The surface covered by this nanobody is a patch of beta strands and neighbouring loops on a PrcB-like protease stability complex protein from Allomuricauda. It offers a mixture of charged side chains, hydrophobic side chains and exposed backbone.

The target sequence, possibly one domain of the protein: MRVLIFIAYFIVSLTQTSCKSQKQGIVEEESQNDPRITLVDSDDYSGFYEAETMVIRDMKSLSKFYSQVNKTRKPGLPVPTIDFTKHTVLAICAGEQKPNSKMVLFYGKEEGNRLKINMKVKKSNALNEPEITVISYPFYIYTIPFTDKLIDFQYSE

The starting nanobody: QVQLVESGGGLVRPGGSLRLSCAASGSISSINYMGWYRQAPGKQRELVARISSSGRTYYADSVKGRFTISRDNAKNAVYLQMNSLKPEDTAVYYCNAGSEGFRPKDYWGQGTQVTVSS

Modelled complex:
């Protein structure tokens, strides 16, 4: 298969492109690596205090999620337009987090009609910074390719 | 807790039809799908059809075009219309309901026998 060749080719291309890559800031190892998983939206305040996950499979349900996120916002965050014939949405409220926390998702075991999605919260290099404790309650909206499989989330270490 | 009550199984000739019903009761607000699995003797339980709360459907390849899942939101019930039945459809059919995500819920009925034979 040519997938490995494409991955290696993209790495070399990134090292050769200067201005755009530098402007965007390259955050490689701590960001989302699987090309099938796309972060579409996130914010530091979800309005949910507990860690929660939702699998969203239509625009009505996505709009309902954002109505909760937007309860106390003026103006509210815009609801992304998602083609649910091609995508399934994963909505993750991570609960109480320190600043500089990042969510990383990766595919886990697929058994029968169920698919595991592993979640990991990584800290950036904030360990050496003064502790100004601005607690956040972030949410993350990801897309994955459309699937009819039931999705189970699991935190990993 | 959620209780699932199945009905509609029985004996039918090849080419015949049956309609399975499953009604959910109890703490049903936590359910975002309902569906049917089947298990033939000596085989693993397999998904037959599923319908979400929004009406999205899934069918196993072996039943596409012959089986139709539908739901009645007012009764919290799901139905499986089984047409053009084959001997290979002989199995115990289980209603299944639950949720996905973190700490998913998964509820099962006791099953109803479907037998397709001459």
């Amino acid at each position: 298969m040519r997938v490995l060749i494409f991955i290696a080719y993209f790495i070399v291309s990134l090292t050769q492109t200067s201005c755009k890559s530098q402007k965007q800031g390259i955050v490689e190892e701590e960001s989302q690596n699987d090309p099938r998983i796309t972060l579409v939206d996130s914010d530091d305040y979800s309005g949910f205090y507990e860690a929660e996950t939702m699998v969203i499979r239509d625009m009505k349900s996505l709009s309902k999620f954002y109505s909760q996120v937007n309860k106390t916002r003026k103006p509210g965050l815009p609801v992304p337009t998602i083609d649910f014939t091609k995508h399934t949405v994963l909505a993750i409220c991570a609960g109480e987090q320190k600043p500089n926390s990042k969510m990383v998702l990766f595919y886990g075991k697929e058994e029968g009609n169920r698919l595991k999605i592993n979640m990991k919260v990584k800290k950036s290099n904030a360990l050496n910074e003064p502790e100004i404790t601005v607690i956040s309650y972030p949410f993350y909206i990801y897309t994955i390719p459309f699937t009819d499989k039931l999705i189970d989330f699991q935190y990993s270490e | 807790q959620v209780q699932l009550v199945e009905s509609g199984g029985g004996l039918v000739r090849p080419g015949g039809s049956l309609r399975l019903s499953c009604a959910a009761s109890g703490s049903i607000s936590s359910i975002n799908y309902m569906g049917w699995y089947r298990q033939a003797p000596g085989k693993q339980r397999e998904l037959v059809a599923r319908i979400s709360s929004s009406g999205r459907t899934y069918y196993a390849d072996s039943v596409k075009g012959r089986f139709t899942i539908s739901r009645d939101n007012a009764k919290n019930a799901v139905y499986l219309q089984m047409n053009s039945l084959k001997p290979e459809d002989t199995a115990v059919y289980y209603c299944n309901a639950g949720s996905e995500g973190f700490r998913p819920k998964d509820y099962w009925g006791q099953g109803t026998q479907v037998t397709v034979s001459s």

All structures and binding effects here are computed predictions, and none has been measured in a laboratory. In each round a script mutates the incumbent, the best binder so far.

## Round 1: Y58E and E100I

Is the pair Y58E and E100I neutral for binding? No, it is predicted to be detrimental. In the incumbent, CDR2's Y58 rests against target D148, while CDR3's E100 forms a salt bridge with target R57 and a hydrogen bond to the backbone of target I151. Isoleucine can make neither bond, and glutamate at 58 may repel D148. The variant cannot be placed reliably on the target, so these explanations are inferences.

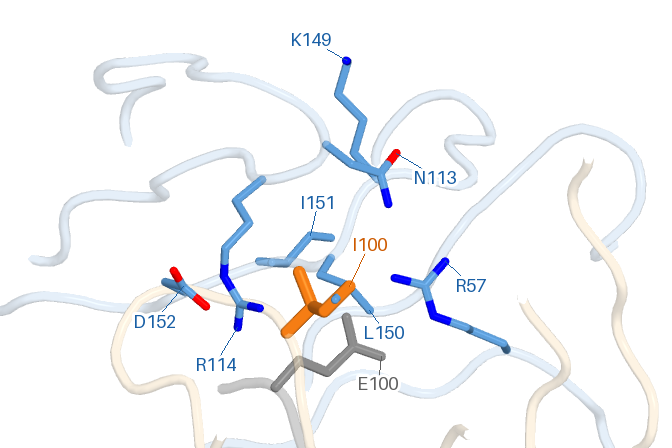
E100I overlaid on the incumbent's pose, with the old side chain gray, the new one orange, and target residues including R57, L150 and I151 blue. These views use one predicted model apiece and draw its polar contacts as dashes; a bond that most other predictions lack is treated as absent in the text.

## Round 2: Y58N and G101W

How would Y58N with G101W change engagement with the target? Predicted engagement weakens, and no dependable pose emerges. The incumbent's G101, in CDR3, bonds backbone to backbone with target I151 and F153. Tryptophan may crowd this strand-like pairing, although losing the Y58 ring could also matter.

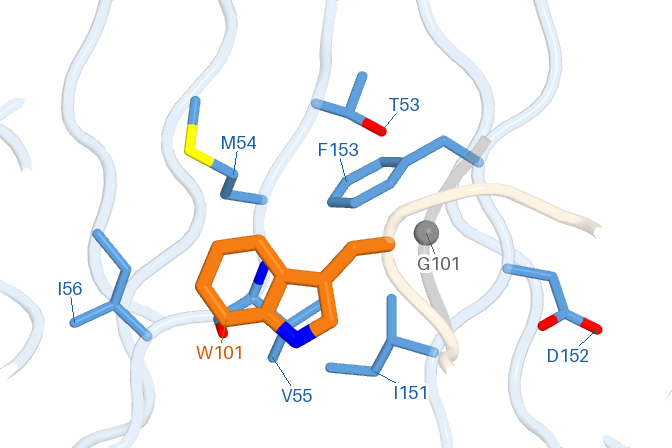
G101W overlaid on the incumbent's pose, near target T53, I151 and F153.

## Round 3: S53N

How does S53N alter recognition of the target? Modelled recognition improves, and the mutation is kept. Neither serine nor asparagine at this CDR2 position touches the target consistently, so the contacts do not explain the gain.

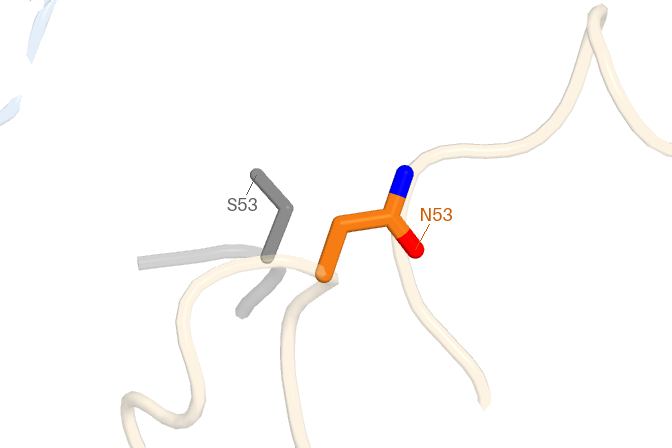
S53N, with no target residue near enough to draw.

## Round 4: R56S and G98A

Do R56S and G98A together enhance affinity, reduce it or leave it alone? They enhance predicted affinity, and both carry forward. In CDR2, R56 only grazes target R57, F84 and F146, whereas serine hydrogen-bonds to target D58. In CDR3, A98 brushes target R114 and L150, where glycine has no steady contact.

Elsewhere, binder Y37 and Y58 gain hydrogen bonds to target N113 and D148, while binder Y33 and F102 lose theirs to target R114 and T53. This round alone cannot assign the credit.

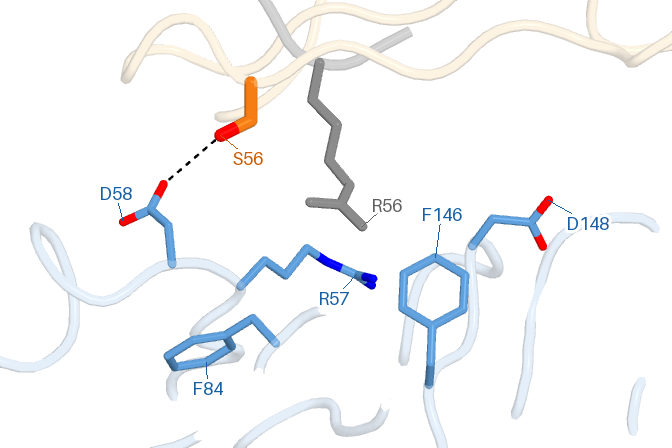
R56S beside target R57, D58, F84 and F146.

## Round 5: S99F

Is S99F a neutral change? No, it is computed to be strongly detrimental. With either side chain, the backbone of this CDR3 residue hydrogen-bonds to target R114, leaving the loss unexplained. Perhaps the loop has trouble accommodating a large ring.

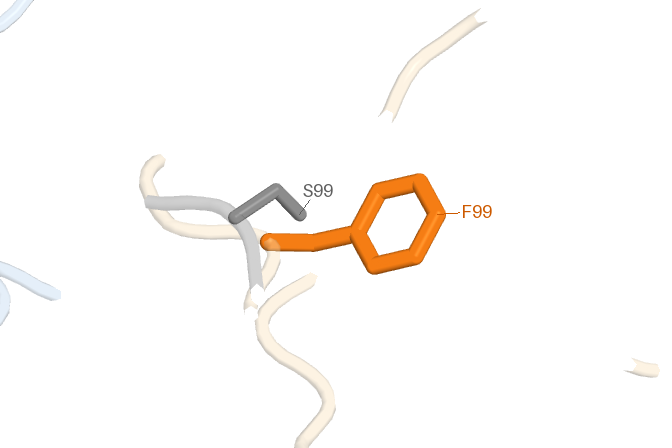
S99F, with no target residue within drawing range.

## Round 6: Y58D and D106W

What would Y58D with D106W do to engagement? It weakens sharply in the prediction, leaving no trustworthy pose. The incumbent's Y58 hydrogen-bonds to target D148, and D106 in CDR3 forms a salt bridge with target R114. The mutations would set one acid beside another and remove a charge pair, and either could hurt.

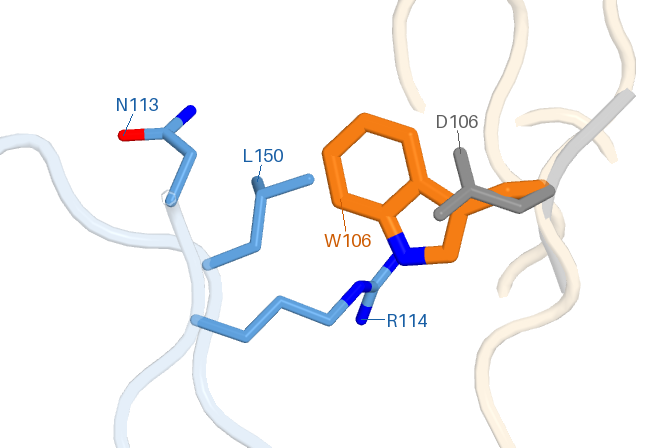
D106W overlaid on the incumbent's pose, near target N113, R114 and L150.

## Round 7: S56R

Does the reversal S56R alter recognition? Predicted recognition is about the same, and the incumbent keeps serine. Arginine gives up the hydrogen bond to target D58 and lies against target R57, where added contact may offset repulsion between like charges. Since this variant retains A98 and fares about as well, G98A probably supplies much of the gain in round 4.

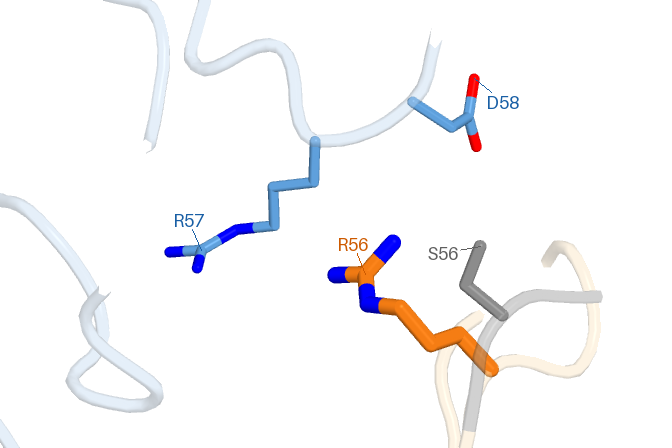
S56R beside target R57 and D58.

## Round 8: R50L and G101L

Is R50L with G101L affinity-enhancing, affinity-reducing or neutral? The pair is modelled as strongly affinity-reducing, with no reliable placement. In the incumbent, CDR2's R50 leans on target L150 and hydrogen-bonds to the backbone of target D148, a bond that a leucine side chain cannot supply. Leucine at 101 may also disturb the backbone pairing with target I151 and F153.

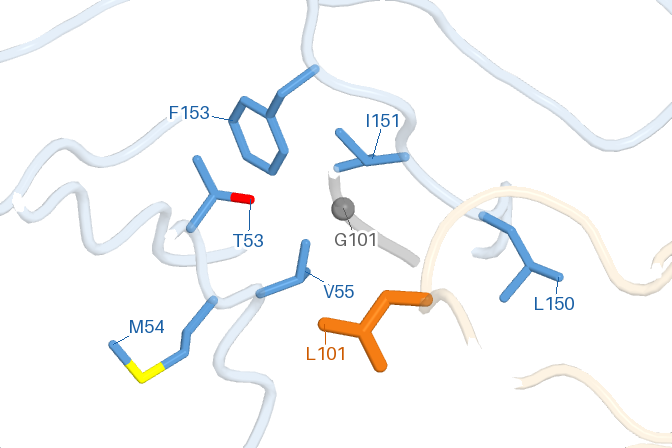
G101L overlaid on the incumbent's pose, near target V55, I151 and F153.

## Round 9: A98D and E100V

Are A98D and E100V neutral as far as binding goes? No, the predicted harm is large, and the pose becomes uncertain. Valine cannot reproduce E100's bonds to target R57 and I151. Aspartate at 98 might pair with target R114, but it also brings charge near the target's hydrophobic L150. The two effects cannot be separated here.

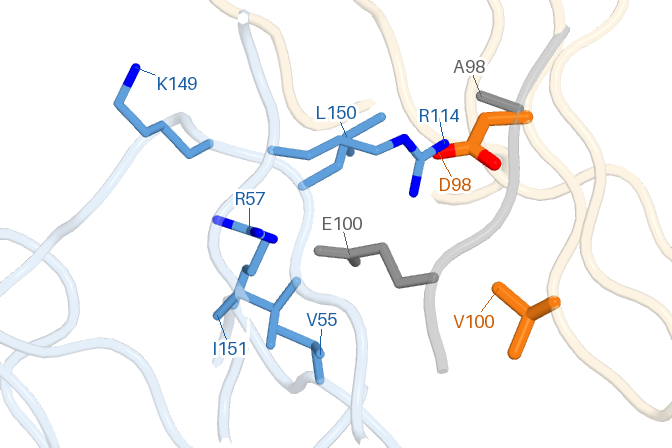
A98D and E100V overlaid on the incumbent's pose, near target R57, R114, L150 and I151.

## Round 10: F102M and K105I

How would F102M and K105I, both in CDR3, change engagement? They strengthen modelled engagement and join the incumbent. F102 spreads across target A51, E52, T53, M119, F153 and Y155. Methionine settles on just T53, M119 and Y155, and its backbone hydrogen-bonds to T53. Binder position 105 keeps its backbone bond to target R114, and binder E100 gains packing against target I151.

A flexible methionine may fit better, or removing lysine may ease repulsion near R114. Neither mutation is tested alone.

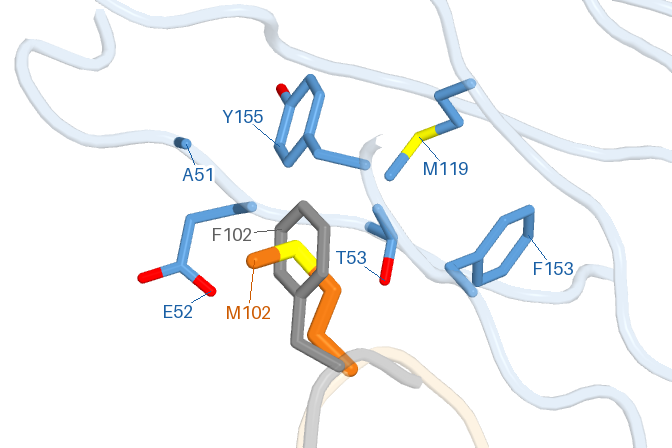
F102M among target T53, M119, F153 and Y155.

## Round 11: E100T

How does E100T affect recognition? Computed recognition worsens greatly. Threonine still touches target L150 but loses the salt bridge to R57, the hydrogen bond to I151 and the packing against V55 and I151. Binder S56 also loses its bond to target D58. This single mutation suggests that glutamate's reach and charge matter, consistent with the isoleucine and valine variants.

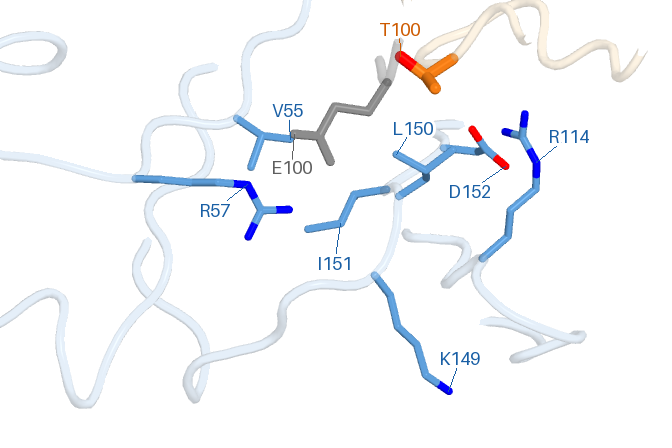
E100T near target V55, R57, L150 and I151.

## Round 12: M102W and I105A

Which way do M102W and I105A move affinity, if at all? They reduce predicted affinity. Tryptophan keeps methionine's contacts and adds target F153, while alanine preserves the backbone bond to target R114. The contacts offer no clear cause, but they show that touching more of the target need not improve a design.

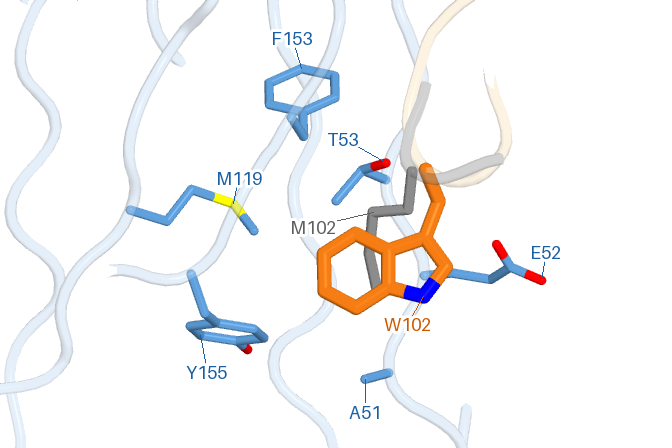
M102W among target T53, M119, F153 and Y155.

## Round 13: Y33D

Is Y33D, in CDR1, neutral for binding? No, it is expected to be detrimental. Both residues contact target L150, and binder M102 even gains contact with target A51. A small, charged aspartate is plausibly a poorer neighbour for leucine than an aromatic ring is.

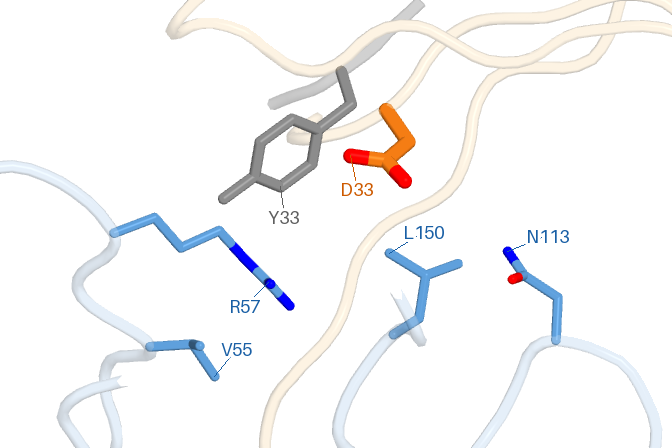
Y33D near target V55, R57, N113 and L150.

## Round 14: M102L and I105G

What happens to engagement with M102L and I105G? It is predicted to weaken severely, and no convincing pose remains. Branched leucine may fit less well than methionine against target T53, M119 and Y155. Alternatively, glycine may loosen the stretch of CDR3 that bonds to target R114.

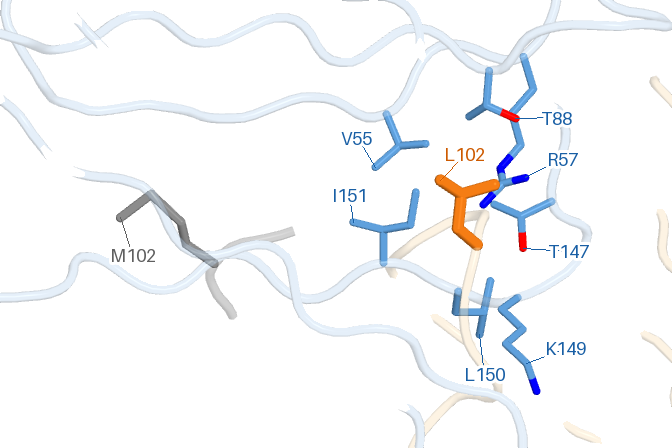
M102L overlaid on the incumbent's pose, with target V55, R57, L150 and I151 among the residues drawn.

## Round 15: N32E

How does N32E alter the way the binder recognises the target? Predicted recognition improves, and this variant becomes the incumbent. Neither residue at this CDR1 position makes a lasting target contact. Longer-range attraction to the target's arginines is conceivable, but remains a guess.

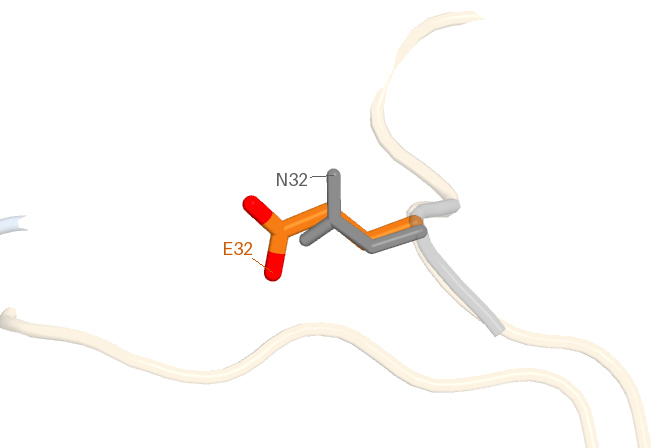
N32E, with no target residue close enough to show.

## Round 16: Y33F and G101Y

Do Y33F and G101Y raise affinity, lower it or leave it unchanged? They lower computed affinity by a wide margin. Phenylalanine preserves the contact with target L150. Tyrosine at 101 hydrogen-bonds to target E52 and lies against E52 and M54, but the backbone pairing with I151 and F153 disappears, and binder M102 loses its packing against target T53. The lost pairing is the likelier cause, though Y33F may contribute.

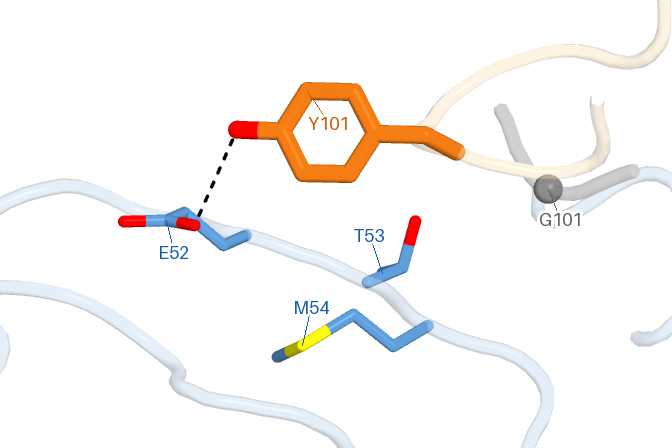
G101Y near target E52, T53 and M54, with the incumbent overlaid on the new pose.

## Round 17: M34V and I105G

Is M34V with I105G a neutral change? No, it is predicted to be highly detrimental, and the binder has no reliable placement. In the incumbent, CDR1's M34 makes no steady target contact and I105 only skims target R114. Direct contacts explain little, so altered internal packing or a floppier CDR3 may be responsible.

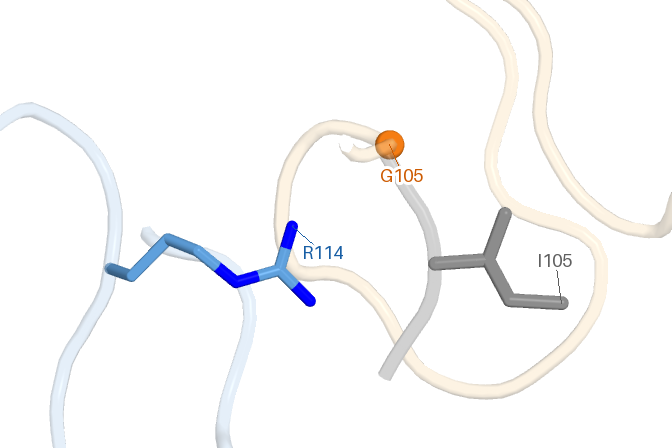
I105G overlaid on the incumbent's pose, beside target R114.

## What the target asks of a binder

The best design comes from round 15 and carries N32E, S53N, R56S, G98A, F102M and K105I. It is predicted to be far better than the start, with moderate confidence in its modelled interface.

Its sequence: QVQLVESGGGLVRPGGSLRLSCAASGSISSIEYMGWYRQAPGKQRELVARISNSGSTYYADSVKGRFTISRDNAKNAVYLQMNSLKPEDTAVYYCNAASEGMRPIDYWGQGTQVTVSS

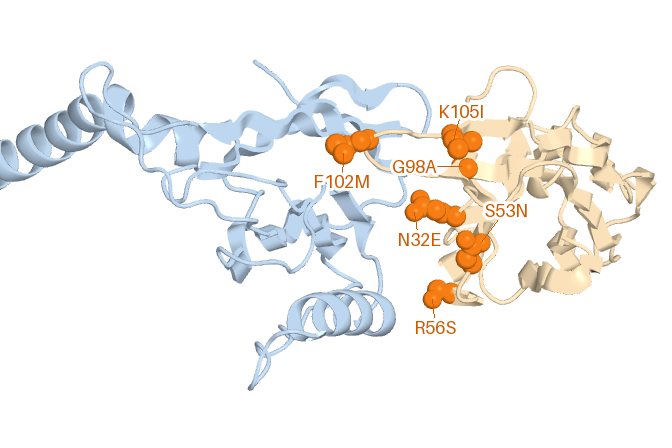
The final complex, with the target pale blue, the binder pale orange and the side chains that differ from the start as orange spheres.

The predictions favor an interface centred on CDR3. Glutamate at 100, the best-supported requirement, reaches target R57 and the I151 backbone. Glycine at 101 pairs with the target strand at I151 and F153, methionine at 102 covers target T53, M119 and Y155, and aspartate at 106 meets target R114. Around this centre, an aromatic residue at 33 suits target L150, while binder R50 and Y58 bond to target D148 and framework Y37 bonds to target N113. Alanine appears useful at 98, and position 56 accepts serine or arginine. Binder E32 and N53 help without steady contact.

The predictions argue against a shorter, uncharged residue at 100, phenylalanine at 99 and aspartate at 33. With less certainty, because these mutations come only in pairs, they also discourage bulk at 101, glycine at 105, and replacing R50, Y58 or D106.